Mutations in a nanobody designed against a Plantibacter YCII-related domain-containing protein

The starting design was a nanobody (VHH) that could not be placed with confidence on its target, a YCII-related domain-containing protein from Plantibacter. All structures and changes in binding described here came from computation, not from experiment.

Target sequence, possibly a single domain of the protein: MKLIATVRDRATITTEASAPDVAALRAAVLASTPPGHALAGLHGGGRVNGDLVGTAVFRPTATRTIEAEGRDYPSARKALEALVPEEQVVLSVHAVDQ

Starting nanobody sequence: EVQLVESGGGLVQPGGSLRLSCAASGFTFSKYNMSWVRQAPGKGLEWVAVILKDGDSADYVDSVKGRFTISRDNAKKSLYLQMNSLRAEDTAVYYCARALYYYFASGGDFDVRGQGTLVTVSS

Residues are numbered sequentially along each chain, not by an antibody convention. Every mutation was in the nanobody, and each mutant was made from the running best and compared with it.

With tryptophan in place of Tyr102, in CDR3, predicted binding was reduced. The ring grew and lost its hydroxyl, but neither design had a dependable pose from which to explain the result.

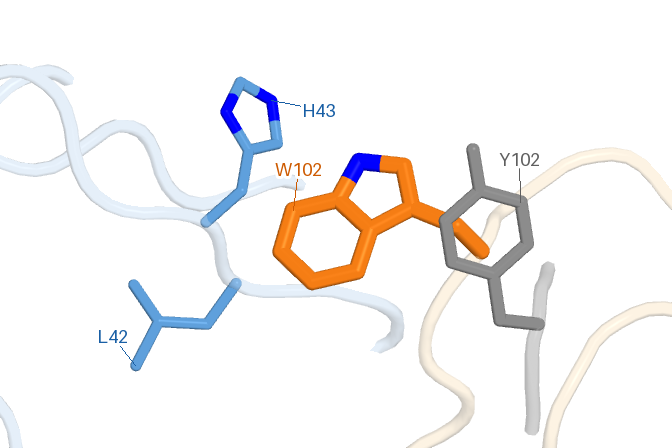
Tryptophan (orange) in place of Tyr102 (gray), with target Leu42 and His43 (blue) and the old binder overlaid on the new pose. These views use one predicted model apiece and draw its polar contacts as dashes; the text follows the consensus of the predictions, so the two can differ.

Methionine in place of Ala58, in CDR2, made a poorer predicted binder. The nanobody's position remained uncertain, so the longer side chain could not be linked to any contact.

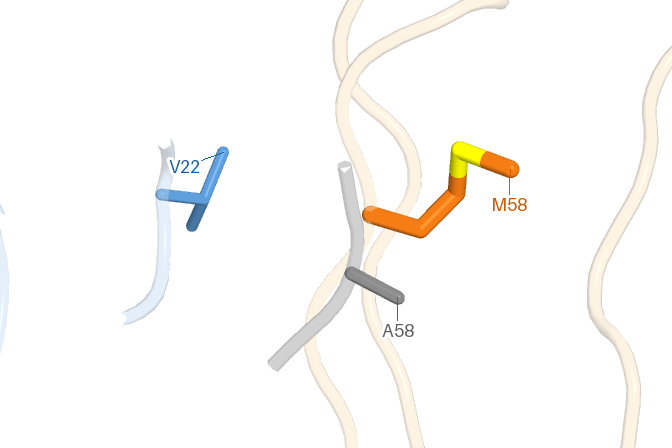
Methionine in place of Ala58, shown with target Val22.

Phenylalanine in place of Tyr101, in CDR3, sent computed binding down. Only a hydroxyl was removed, and without a defined interface its role was unclear.

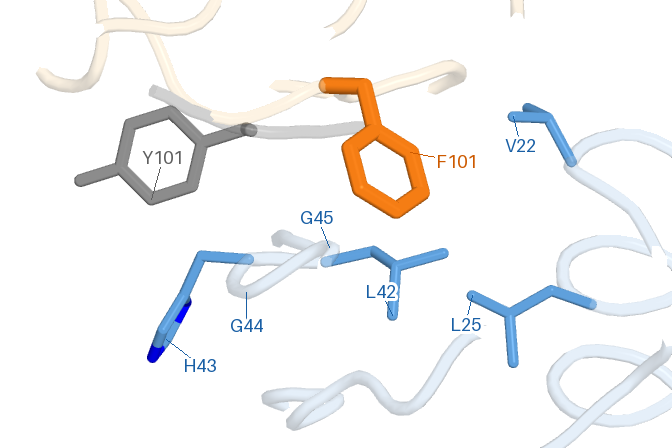
Phenylalanine in place of Tyr101, with target Val22, Leu25 and Leu42 to Gly45.

The next mutant combined tyrosine in place of Asp59 in CDR2, methionine in place of Tyr101 and histidine in place of Tyr102. Predicted affinity fell. No reliable pose emerged, and the loss could not be assigned to any one mutation.

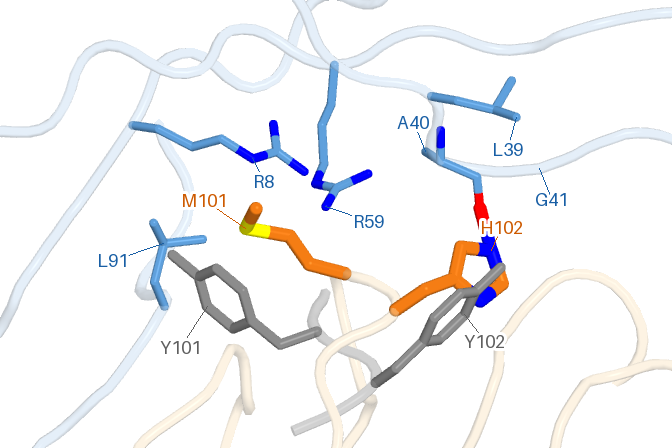
Histidine in place of Tyr102 and methionine in place of Tyr101, with target Leu39 to Gly41 and Arg59, the old binder overlaid on the new pose.

When tyrosine in place of Asp59 was tested alone, predicted binding was again reduced. Exchanging this carboxylate for an aromatic ring was thus unfavorable by itself, though no trustworthy contacts showed why.

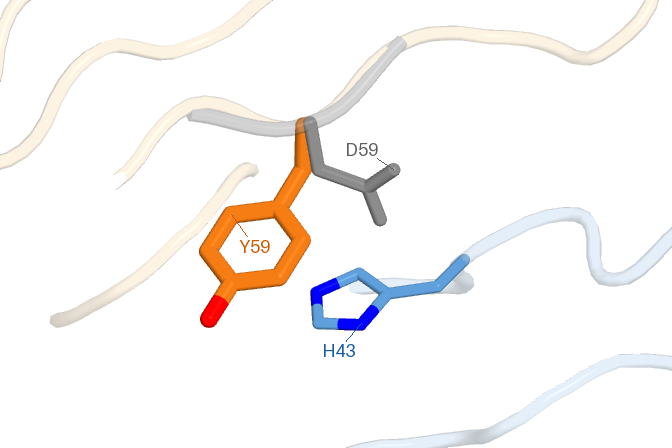
Tyrosine in place of Asp59, with target His43 and the old binder overlaid on the new pose.

A mutant spanning all three CDRs carried isoleucine in place of Asn33, phenylalanine in place of Lys53 and glycine in place of Ala105. Computed binding went down. Two polar side chains had become hydrophobic, but the placement stayed unresolved and offered no explanation.

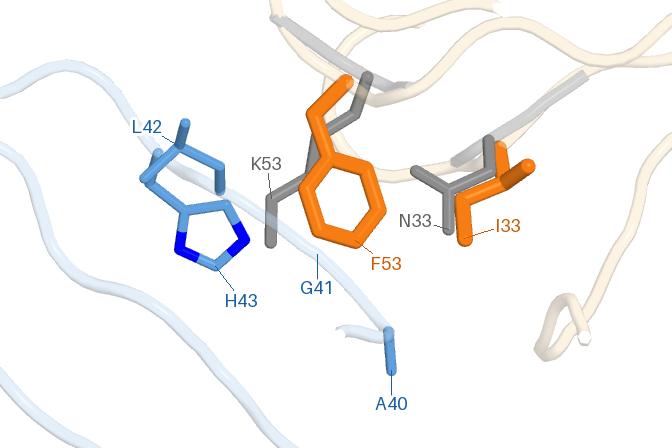
Phenylalanine in place of Lys53 and isoleucine in place of Asn33, with target Ala40 to His43, the old binder overlaid on the new pose.

Tryptophan in place of Tyr101 left predicted binding essentially unchanged. The larger ring did not settle the pose, and the starting design remained the running best.

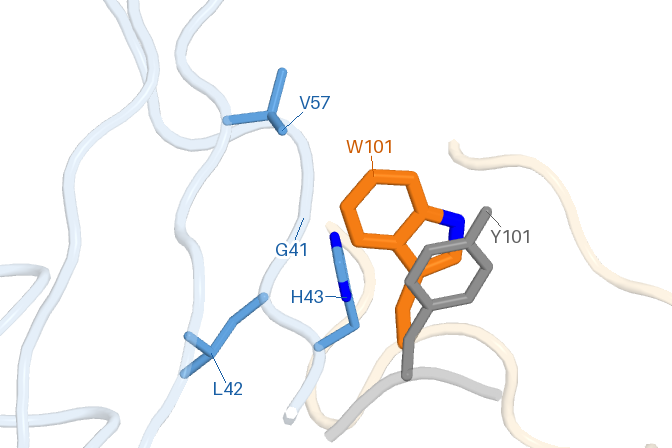
Tryptophan in place of Tyr101, with target Gly41 to His43 and Val57.

With asparagine in place of Ser57, asparagine in place of Tyr101 and glutamate in place of Ala105, predicted binding was improved, and this mutant became the running best. The nanobody now had a well-defined position. In CDR2, Asn57 lay against target Asp21 and Val22 and hydrogen bonded to the Val22 backbone. In CDR3, Asn101 touched target His43 and formed a hydrogen bond with it. Glu105 made a backbone-to-backbone hydrogen bond with target Ala40 and a salt bridge with target Arg59, resting against both. These polar pairings plausibly helped fix the pose, although this mutant could not separate their contributions.

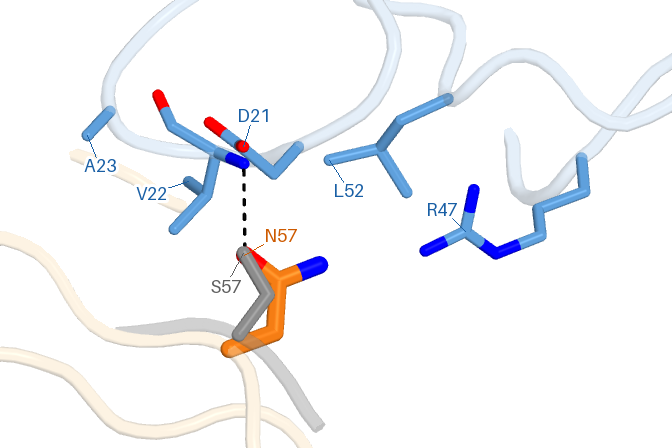
Asparagine in place of Ser57, with target Asp21 to Ala23, Arg47 and Leu52.

Serine in place of Asn57 restored the original residue, and predicted affinity rose. Serine kept the contact with target Asp21 and the hydrogen bond to the Val22 backbone, but no longer packed against Val22. A short hydroxyl side chain apparently sufficed, which suggested that the preceding gain had come from position 101, position 105 or both. The reversion was carried forward.

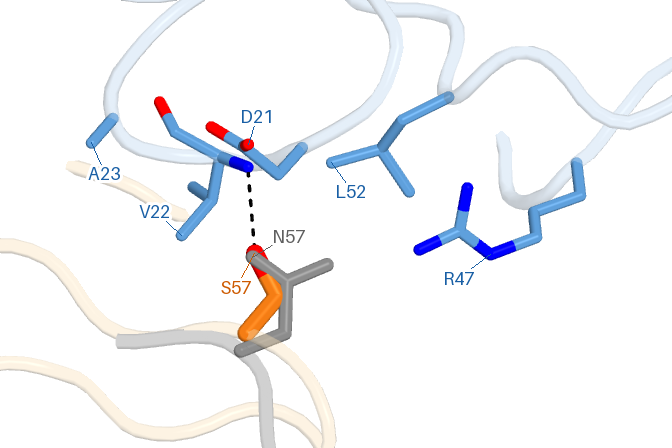
Serine in place of Asn57, with target Asp21 to Ala23, Arg47 and Leu52.

Serine in place of Phe104, in CDR3, gave a better predicted binder and was kept. Both residues only grazed target Ala40 and Gly41, so the contacts did not account for the gain. One possibility is that a small polar group suited a position where a hydrophobic ring found little target surface to cover.

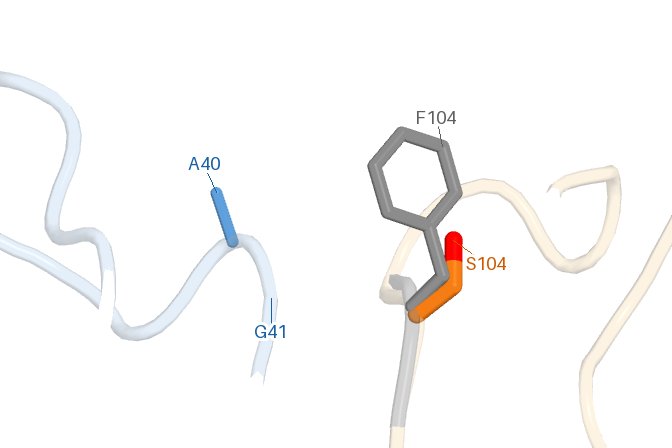
Serine in place of Phe104, with target Ala40 and Gly41.

A CDR2 mutant had isoleucine in place of Val50, lysine in place of Ser57 and tyrosine in place of Asp59. Computed binding went down sharply, and the pose became uncertain. In the running best, all three positions met target Val22, while Asp59 also touched Ala23 and formed a salt bridge with Arg26 on the target helix. Losing that charge pair and crowding the helix were both plausible causes. Only Tyr59 had been tested alone, and it had been unfavorable in the starting design too.

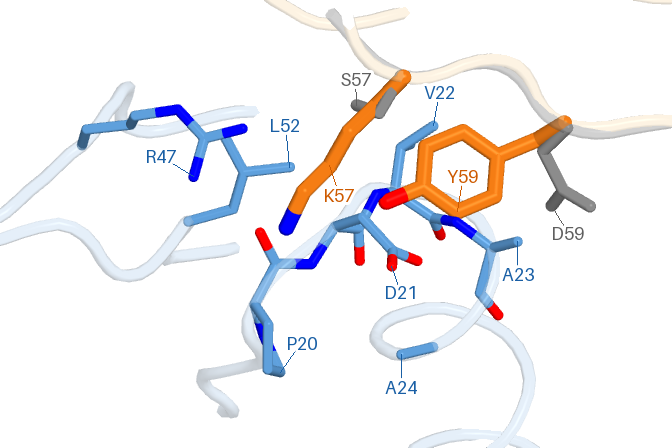
Tyrosine in place of Asp59 and lysine in place of Ser57, overlaid on the earlier pose, with target Pro20 to Ala24, Arg47 and Leu52.

With histidine in place of Tyr102, predicted binding was greatly reduced, and the nanobody could no longer be placed reliably. Tyr102 had nestled among target Val22, Leu25, Leu42 and Gly44, paired its backbone with that of Leu42 and hydrogen bonded to the Gly46 backbone. The smaller, more polar imidazole probably filled this hydrophobic site between helix and strand poorly.

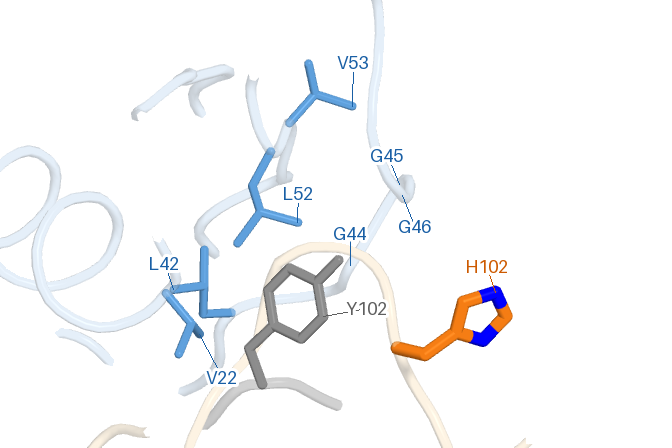
Histidine in place of Tyr102, overlaid on the earlier pose, with target Val22, Leu42, Gly44 to Gly46, Leu52 and Val53.

Arginine in place of Leu52, in CDR2, produced a far poorer predicted binder with no clear pose. The nanobody's leucine had rested against Val22 and the target's own Leu52. A long, charged side chain was likely a bad match for this aliphatic patch.

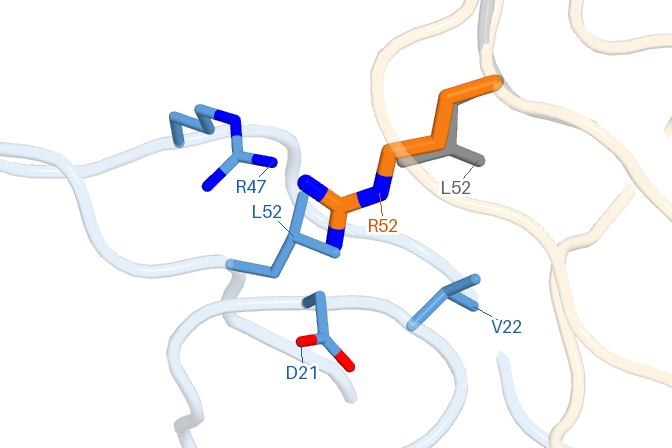
Arginine in place of nanobody Leu52, overlaid on the earlier pose, with target Asp21, Val22, Arg47 and Leu52.

With serine in place of Asn101, computed binding went up, and the mutation joined the running best. Serine still touched target His43 but lacked asparagine's hydrogen bond. Elsewhere, nanobody Asp59 stopped packing against target Arg26 while keeping its salt bridge, and Tyr102 lost its hydrogen bond to target Gly46. These losses did not explain the gain, but they suggested that neither hydrogen bond was essential.

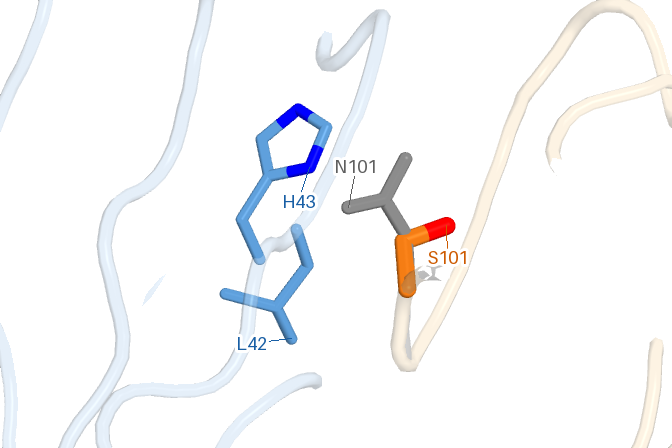
Serine in place of Asn101, with target Leu42 and His43.

A CDR3 mutant carried glycine in place of Ser101, glutamate in place of Tyr102 and threonine in place of Tyr103. Predicted affinity fell steeply, and no dependable pose remained. Ser101 had touched target His43, Tyr102 had occupied the hydrophobic site, and Tyr103 had lain across target Arg26, Leu39, Ala40 and Gly41. Both tyrosines had also made backbone hydrogen bonds with target Leu42. Removing both rings and bringing a charge to a nonpolar surface probably undid this arrangement, though each mutation's share was unknown.

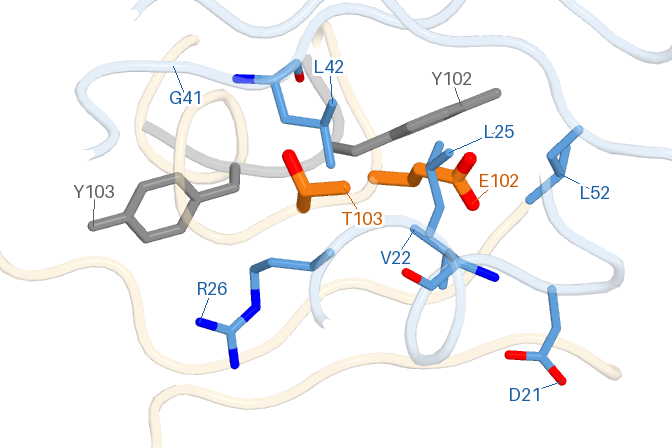
Glutamate in place of Tyr102 and threonine in place of Tyr103, overlaid on the earlier pose, with target Val22, Leu25, Arg26, Gly41 and Leu42.

Tryptophan in place of Tyr103 reduced predicted binding. It kept the same target neighbors and the backbone bond to Leu42, but the salt bridge between nanobody framework Asp62 and target Arg26 disappeared. The bulkier indole may have disturbed the arginine against which it lay.

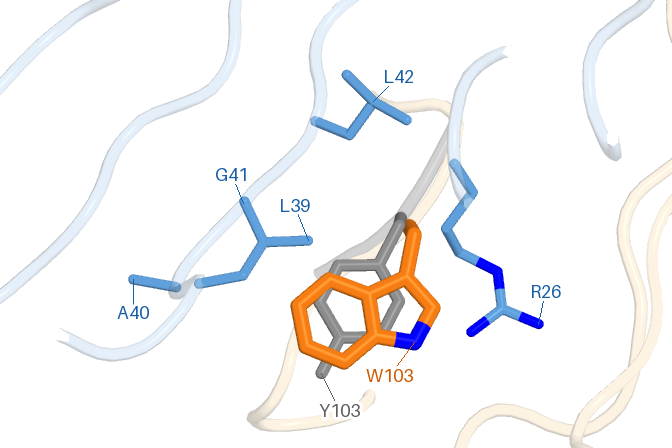
Tryptophan in place of Tyr103, with target Arg26 and Leu39 to Leu42.

Lysine in place of Glu105 made a much poorer predicted binder. The backbone hydrogen bond with target Ala40 survived, but the salt bridge to target Arg59 and the packing against both residues were lost. Nanobody Leu52 also lost contact with target Val22. Turning an attractive charge pair into a repulsive one was the likeliest cause.

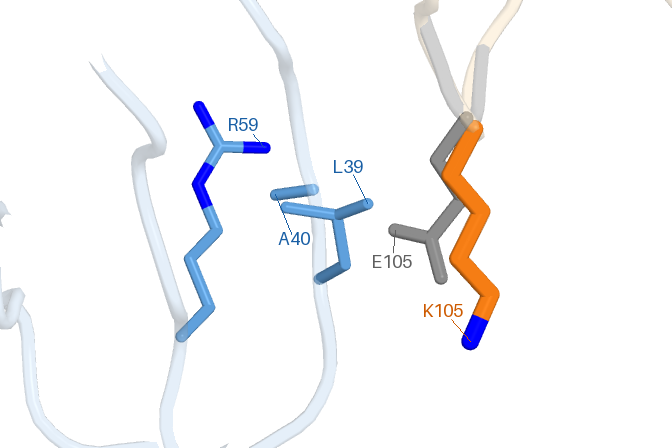
Lysine in place of Glu105, with target Leu39, Ala40 and Arg59.

The best design overall differed from the start by serine in place of Tyr101, serine in place of Phe104 and glutamate in place of Ala105. It was a far better predicted binder than the starting nanobody, and its interface was modelled with confidence.

Final nanobody sequence: EVQLVESGGGLVQPGGSLRLSCAASGFTFSKYNMSWVRQAPGKGLEWVAVILKDGDSADYVDSVKGRFTISRDNAKKSLYLQMNSLRAEDTAVYYCARALSYYSESGGDFDVRGQGTLVTVSS

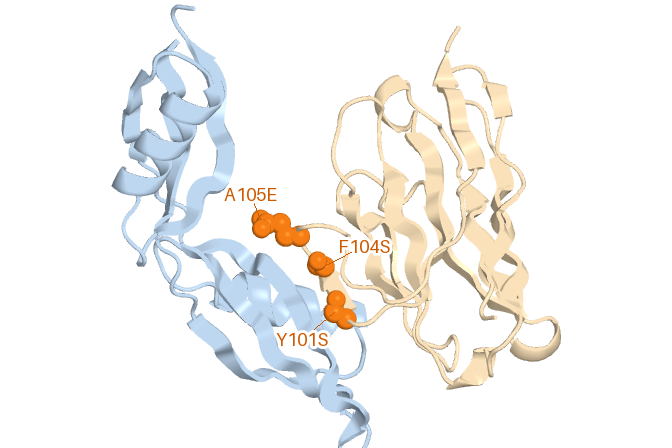
The whole final complex, with the target pale blue, the nanobody pale orange and the side chains that differ from the start as orange spheres.

Taken together, the predictions favored a binder whose CDR3 paired its backbone with the target strand at Ala40 and Leu42 while CDR2 covered the helix around Val22. In CDR3, they favored tyrosine at 102 for the hydrophobic site, tyrosine over tryptophan at 103, and an acidic side chain at 105 facing target Arg59. Serine did best among the residues tried at 101 and 104, for reasons the contacts left open. In CDR2, the preferred side chains were an aliphatic one at 52, a small hydrogen-bonding one at 57 and a carboxylate at 59. That carboxylate and framework Asp62 both paired with target Arg26, which also met framework Trp47 and the Tyr60 backbone. The predictions argued against positive charge at binder positions 52 and 105, a smaller polar residue at 102, and bulky replacements that disrupted the salt bridges to target Arg26.